# Designing a minibinder against alkylmercury lyase

The target is alkylmercury lyase from Intrasporangiaceae, possibly a single domain of it.

Target sequence: MNVELLVIPQCPGLDEAARLLRTALNDIGLAQTPFTVEVIDTDERARSRGFAGSPAFVVDGVDLFASAEAAGSMACRVYSTPDGLRNVPAVRDLRQALKEQAAKAAGSDRGHPRSHRPRGV

Starting binder: QSPRKYKVEIFDEKGKLLASLSFTSGSPPEVYNMKPVGDEKQLLRLVVRDEEGKKKSKPVEMAFNPENMIKLLEEINKLIDEFEKLLNQ

A model of the two together, with the target as the first chain:
Amino acid sequence: MNVELLVIPQCPGLDEAARLLRTALNDIGLAQTPFTVEVIDTDERARSRGFAGSPAFVVDGVDLFASAEAAGSMACRVYSTPDGLRNVPAVRDLRQALKEQAAKAAGSDRGHPRSHRPRGV
Amino acid sequence: QSPRKYKVEIFDEKGKLLASLSFTSGSPPEVYNMKPVGDEKQLLRLVVRDEEGKKKSKPVEMAFNPENMIKLLEEINKLIDEFEKLLNQ
Repeated sequence: MNVELLVIPQCPGLDEAARLLRTALNDIGLAQTPFTVEVIDTDERARSRGFAGSPAFVVDGVDLFASAEAAGSMACRVYSTPDGLRNVPAVRDLRQALKEQAAKAAGSDRGHPRSHRPRGV
Repeated sequence: QSPRKYKVEIFDEKGKLLASLSFTSGSPPEVYNMKPVGDEKQLLRLVVRDEEGKKKSKPVEMAFNPENMIKLLEEINKLIDEFEKLLNQ
């Protein structure tokens, strides 16, 4: 499972996005799953990566929050959340998207969490 | 007050609807990609409305660039809060 955080240079949401991604991976039992941060600094790079806006959360080449609009330019992304519009998704939506993508990638859940964690429903 | 649904409609300066975003939980979030136009300025008009379109906020004009994205979103969220208070009168 290849997890990537894609951002434009100076993305104001980078630190929070990285924190949320780490939190969401831990919450769903993937505490040992690393992620990388990639900076998209040209429209050409955005096009080749299918990048639609910063920050983007990509798993196995799939943007977890794909939109109907065409990818391929450097842009800032706005996510709807229960708390309003933000530059990052709600952590519960990120957990759900990660769980769904992880289920597609492999036979799921071999680990047993030893500590309490929310089930995100 | 979970069942109340709101939409944020984002228009360009010529009145073209660019996006309509809901913030109801339970579905994948709706997403809008804000691309700078020309000199990295984009003037946006924003309106909050109920899902049925019967009530709407006053329009708010905001300039966008990537550097002020967080402040821009804070202003939109204030608009949402003001609209919600009007609906609860």

All structures and outcomes here are computed predictions, untested by experiment.

## Design 1: L18H, E30M and N33H

What do L18H in the binder's second strand and E30M and N33H in its third do together?

Result: They are predicted to destabilize the complex. Binder Asn33 hydrogen bonds to target Ser67 and Arg77, whereas His33 bonds to the target's Ala52 backbone instead. Met30 keeps the backbone pairing with target Ser80 but loses Glu30's additional bond there. Position 18 makes no lasting contact either way. The lost bonds may matter, though no single mutation can be blamed.

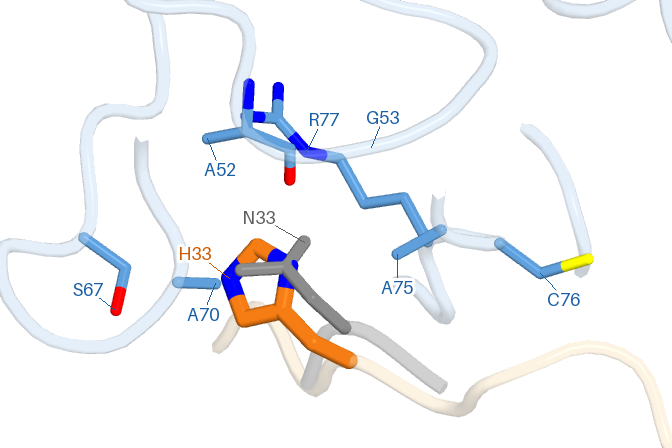
N33H near target Ala52, Ser67 and Arg77, with the old side chain gray, the new one orange and target residues blue. Throughout, dashed lines are the polar contacts of just the one model drawn; the description keeps to bonds found in a majority of the models.

## Design 2: E30R, N33G and K35R

How do arginines at binder positions 30 and 35 fare with glycine at 33?

Result: The prediction is a strongly destabilized complex, with no reliable pose. Originally, these positions touch target Ser80, Arg77 and Ser73, among others. Glycine may loosen the strand, and added positive charge may repel Arg77.

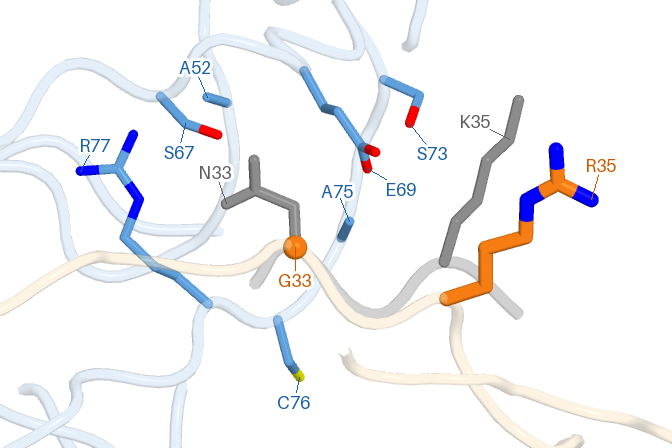
N33G and K35R near target Ser67, Ser73 and Arg77.

## Design 3: V37T

Does swapping a methyl for a hydroxyl matter in the loop after the binder's third strand?

Result: V37T is predicted to destabilize the complex. Neither side chain touches the target consistently, so the contacts offer no explanation.

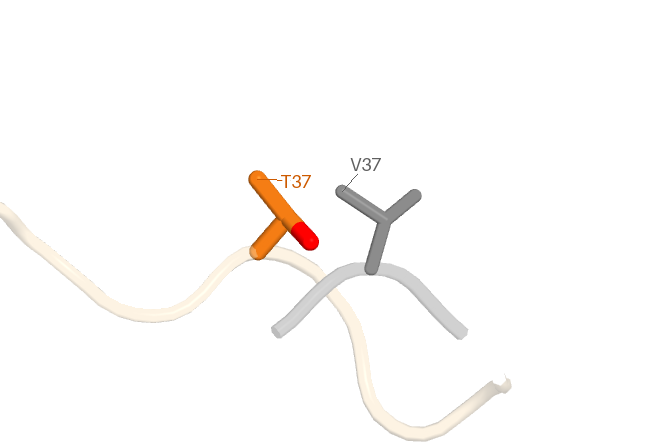
V37T, with the old binder overlaid on the new pose and no target residue close enough to draw.

## Design 4: N33P

Can the binder's third strand take a proline?

Result: N33P destabilizes the modelled complex. Pro33 rests against target Glu69, giving up Asn33's contacts with target Ala52, Ser67 and Arg77, while binder Leu73 loses target Leu85. Proline lacks a backbone NH and probably distorts the strand.

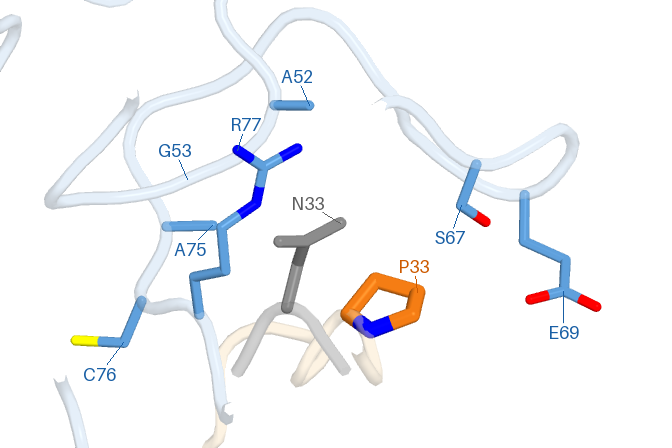
N33P near target Ala52, Glu69 and Arg77.

## Design 5: I76R

What happens with arginine at position 76 of the binder's helix?

Result: I76R is predicted to destabilize the complex severely, and no dependable pose emerges. Binder Ile76 only grazes target Leu85, but a long, charged replacement may fit poorly beside that hydrophobic side chain.

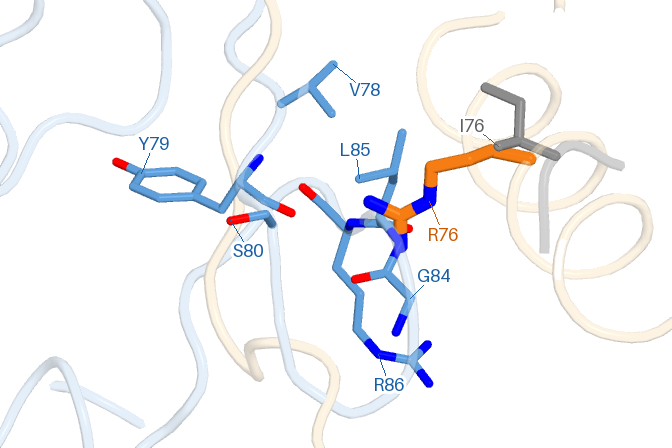
I76R overlaid on the earlier pose, near target Val78 and Leu85.

## Design 6: M34F

Does an aromatic ring suit position 34 in the binder's third strand?

Result: M34F is predicted to stabilize the complex and becomes the current lead. Like methionine, Phe34 pairs its backbone with target Cys76 and packs against target Val78. The rigid ring may fill this hydrophobic spot better. Elsewhere, binder Leu21 reaches target Val78, binder Pro66 meets target Ile8, and binder Lys35 forms a salt bridge with target Asp43.

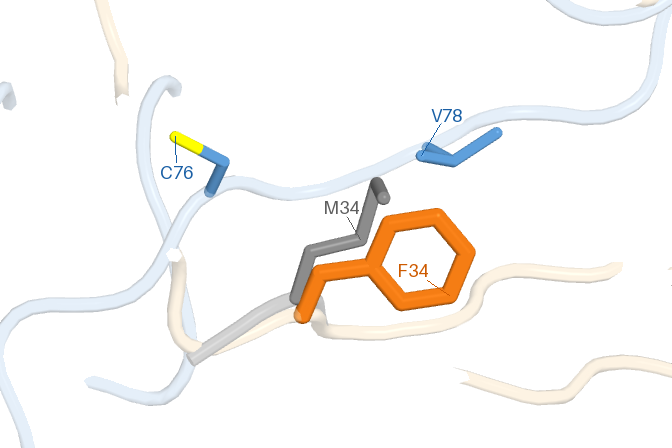
M34F beside target Cys76 and Val78.

## Design 7: P29T, N33I and V37T

What comes of changing the binder's third strand and both flanking loops at once?

Result: The trio stabilizes the predicted complex, and all three mutations enter the current lead. Binder Pro29 touches just Asp93 on the target. Thr29 packs against target Phe65, Tyr79, Pro89 and Asp93, and hydrogen bonds to Asp93 and the Ala90 backbone. Threonine supplies a hydroxyl and a backbone NH that proline lacks, making it a plausible but unisolated cause.

Ile33 keeps target Ala52, by now Asn33's only partner. Thr37 still has no regular contact, and the Lys35 salt bridge disappears.

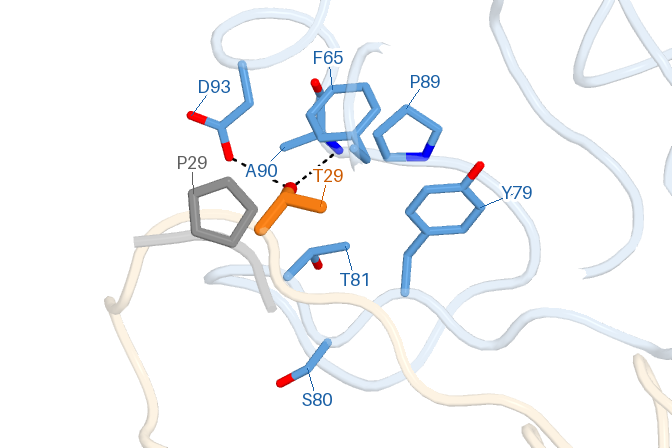
P29T among target Phe65, Tyr79, Pro89, Ala90 and Asp93.

## Design 8: L21A and V31Q

How does the binder respond to a smaller residue in strand two and a polar one in strand three?

Result: This pair is predicted to stabilize the complex, so both join the current lead. Gln31 retains valine's packing on target Phe65, Arg77 and Tyr79, and its amide adds hydrogen bonds to target Ser67 and Arg77. Ala21 still touches target Leu85, which gains binder Val8 and loses binder Ile76. Either mutation could be responsible.

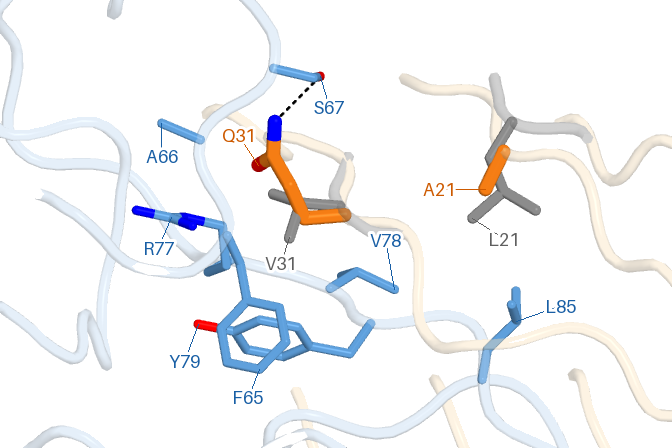
V31Q and L21A near target Ser67, Arg77, Tyr79 and Leu85.

## Design 9: V8G and P28I

What about glycine in the binder's first strand and isoleucine in the loop before its third?

Result: A large destabilization is predicted. Gly8 has no side chain to continue Val8's packing on target Leu85. Ile28 leans on target Ser80, which Pro28 only brushes, but neighboring Thr29 loses target Phe65, Tyr79 and Pro89. Both mutations may make the binder floppier.

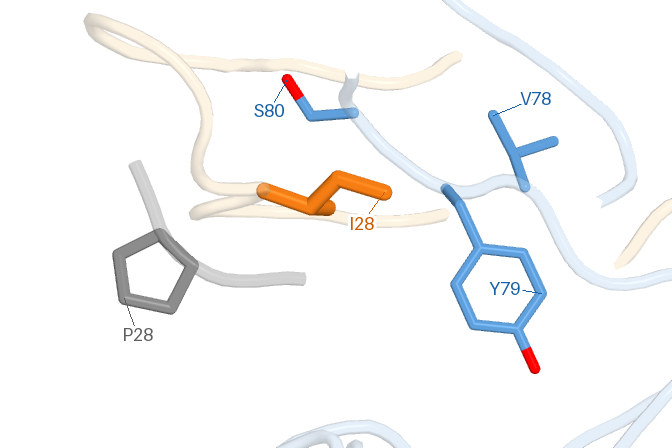
P28I near target Tyr79 and Ser80, with the old binder overlaid on the new pose.

## Design 10: F34I and I76S

Do smaller side chains in the binder's third strand and helix make a difference?

Result: Predicted stability is essentially unchanged, and the current lead stays. Ile34 preserves Phe34's contacts with target Cys76 and Val78, and Ser76, like Ile76, hardly touches target Leu85. Binder Gln31 loses its bond to target Arg77, while binder Gly26 gains backbone pairing with target Pro82. Unless the mutations offset each other, neither original side chain seems essential.

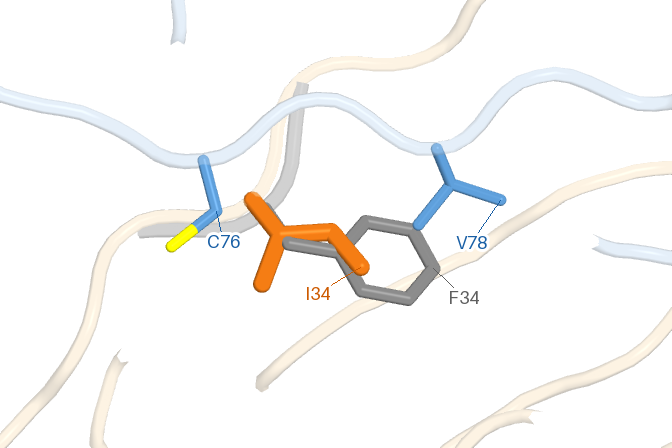
F34I beside target Cys76 and Val78.

## Design 11: E30G and Y32S

Can the binder's third strand do with glycine and serine?

Result: The pair is predicted to destabilize the complex greatly. The pose shifts: Gly30 abandons target Ser80 for target Phe65 and Arg77, and Ser32 loses Tyr32's backbone pairing with target Val78. Although those original bonds run through the backbone, side chains probably help hold the strand in register.

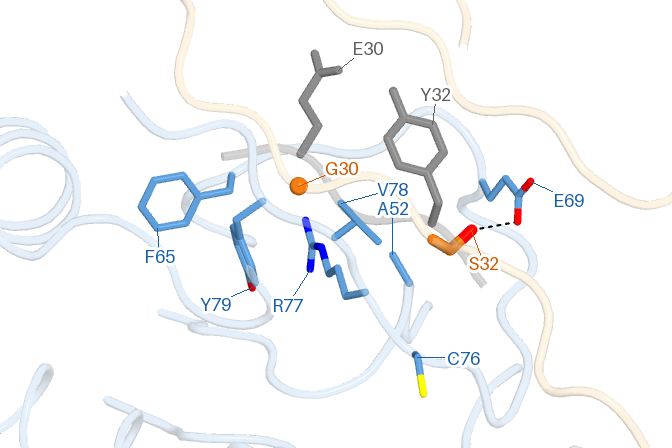
E30G and Y32S near target Phe65, Arg77 and Val78, with the old binder overlaid on the new pose.

## Design 12: L73I

Are leucine and isoleucine interchangeable in the binder's helix?

Result: L73I sharply destabilizes the computed complex. Both residues pack on target Val78, Leu85, Arg86 and Asn87, yet binder Val8, Phe23 and Thr29 lose target Leu85, Gly84 and Phe65, respectively. Isoleucine branches closer to the backbone, which may nudge the surrounding packing out of place.

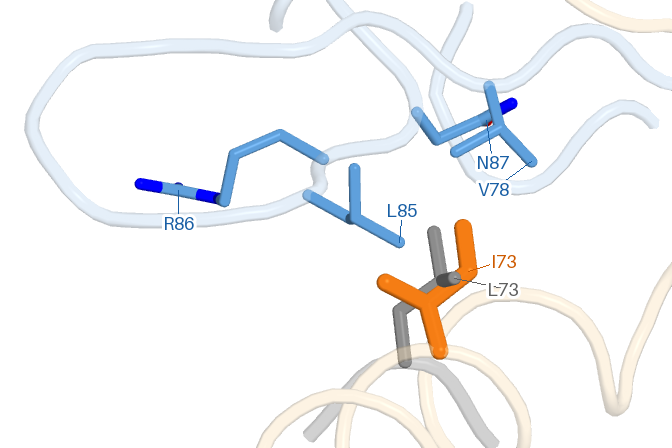
L73I against target Val78, Leu85, Arg86 and Asn87.

## Design 13: F34W

How does a larger ring fare at binder position 34?

Result: F34W is expected to destabilize the complex. Trp34 keeps the contacts with target Cys76 and Val78, and binder Glu67 gains a hydrogen bond to target Gln10, but binder Gln31 loses its bond to target Arg77. Tryptophan may be too bulky for a site that accommodates phenylalanine and isoleucine.

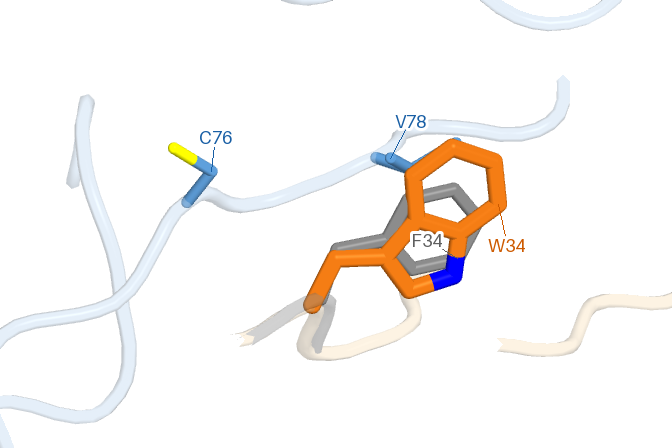
F34W beside target Cys76 and Val78.

## Design 14: T29V, I33F and N77H

What follows from these mutations in the binder's loop, strand and helix?

Result: The complex is predicted to be far less stable, with no trustworthy pose. Val29 lacks the hydroxyl that Thr29 offers target Asp93, Phe33 adds bulk near target Ala52, and His77 replaces an asparagine bonded to the target's Leu85 backbone. Any of these could contribute.

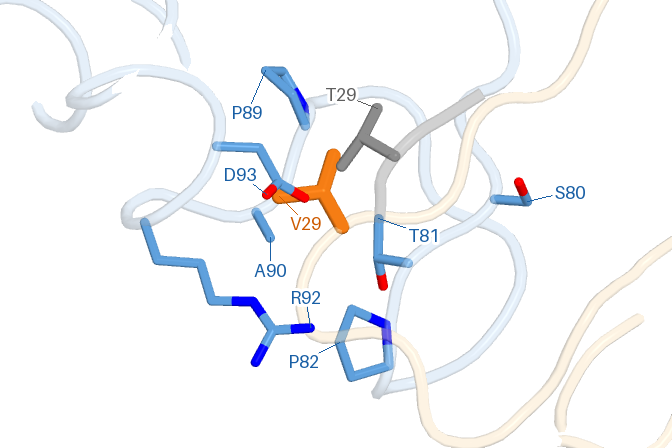
T29V overlaid on the earlier pose, near target Pro89, Ala90 and Asp93.

## Design 15: I33V

Does trimming one carbon from binder Ile33 matter?

Result: I33V leaves predicted stability about the same and is not kept. Valine also packs on target Ala52, suggesting that either branched, strand-friendly residue serves.

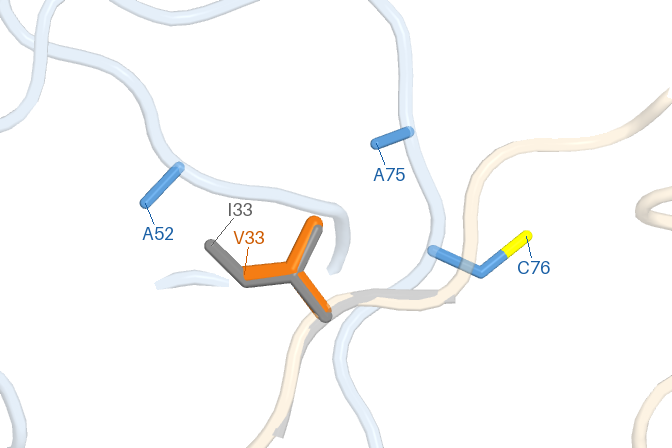
I33V near target Ala52, Ala75 and Cys76.

## Design 16: E67H

What does histidine do near the start of the binder's helix?

Result: E67H is predicted to destabilize the complex substantially. Glu67 merely skims target Gln10 and Pro12, whereas His67 hydrogen bonds to Gln10. However, the pose shifts, separating binder Val8 from target Leu85 and binder Thr29 from target Tyr79 and Pro89. The new bond apparently cannot repay that lost packing.

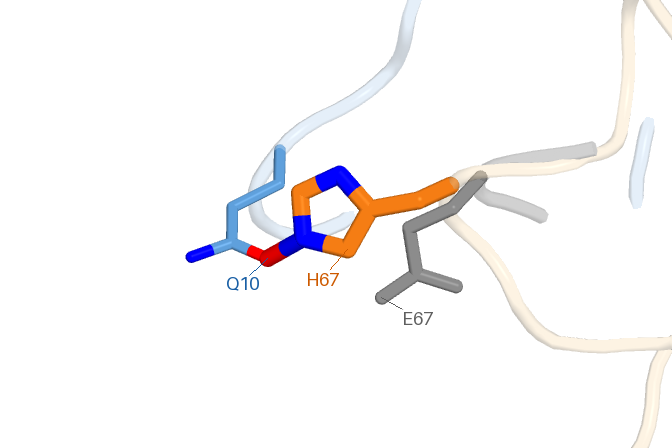
E67H beside target Gln10.

## Design 17: Q31E

How does a negative charge at binder position 31 compare with an amide?

Result: Q31E makes no appreciable difference to predicted stability, so Gln31 stays. Glu31 packs similarly but trades hydrogen bonds with target Ser67 and Arg77 for a salt bridge to Arg77. The cost of shedding water from the charge may cancel its attraction.

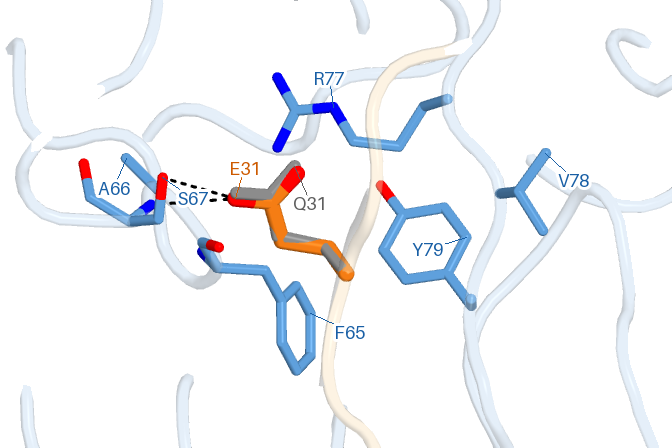
Q31E near target Phe65, Ser67, Arg77 and Tyr79.

## The final design

Design 8 is the best overall, carrying L21A, P29T, V31Q, N33I, M34F and V37T. Its interface is modelled with confidence, and the complex is predicted to be far more stable than at the start.

Final binder: QSPRKYKVEIFDEKGKLLASASFTSGSPTEQYIFKPTGDEKQLLRLVVRDEEGKKKSKPVEMAFNPENMIKLLEEINKLIDEFEKLLNQ

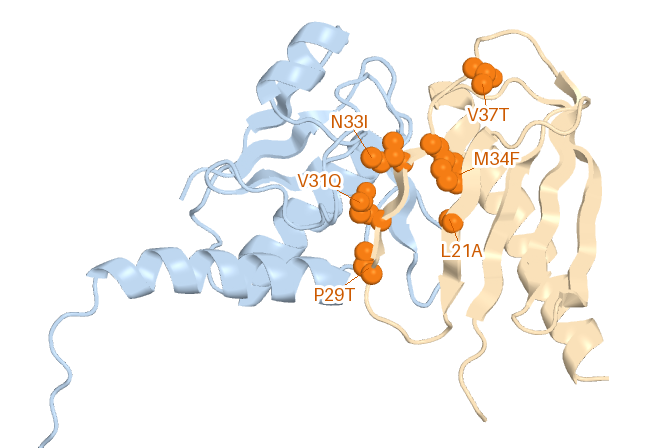
The final complex, with the target pale blue, the binder pale orange and mutated side chains as orange spheres.

## What this target wants

The predictions favor a binder strand whose positions 30, 32 and 34 pair backbones with target Ser80, Val78 and Cys76. Along it, they prefer glutamine or glutamate at 31 facing target Arg77, isoleucine or valine at 33 against target Ala52, and phenylalanine, or perhaps isoleucine, at 34 over Val78. Just before the strand, Thr29 offers both packing and hydrogen bonds around target Asp93.

Target Leu85 anchors a hydrophobic cluster with binder Val8, Ala21, Phe23 and Leu73, while binder Asn77 bonds to its backbone. Binder Pro66, Met69 and Ile70 add nonpolar packing around target Ile8, Cys76 and Pro12.

The predictions disfavor proline at binder position 33, tryptophan at 34, histidine at 67, isoleucine at 73 and arginine at 76. Glycine in the binder's strands also looks risky, though it appears only alongside other mutations.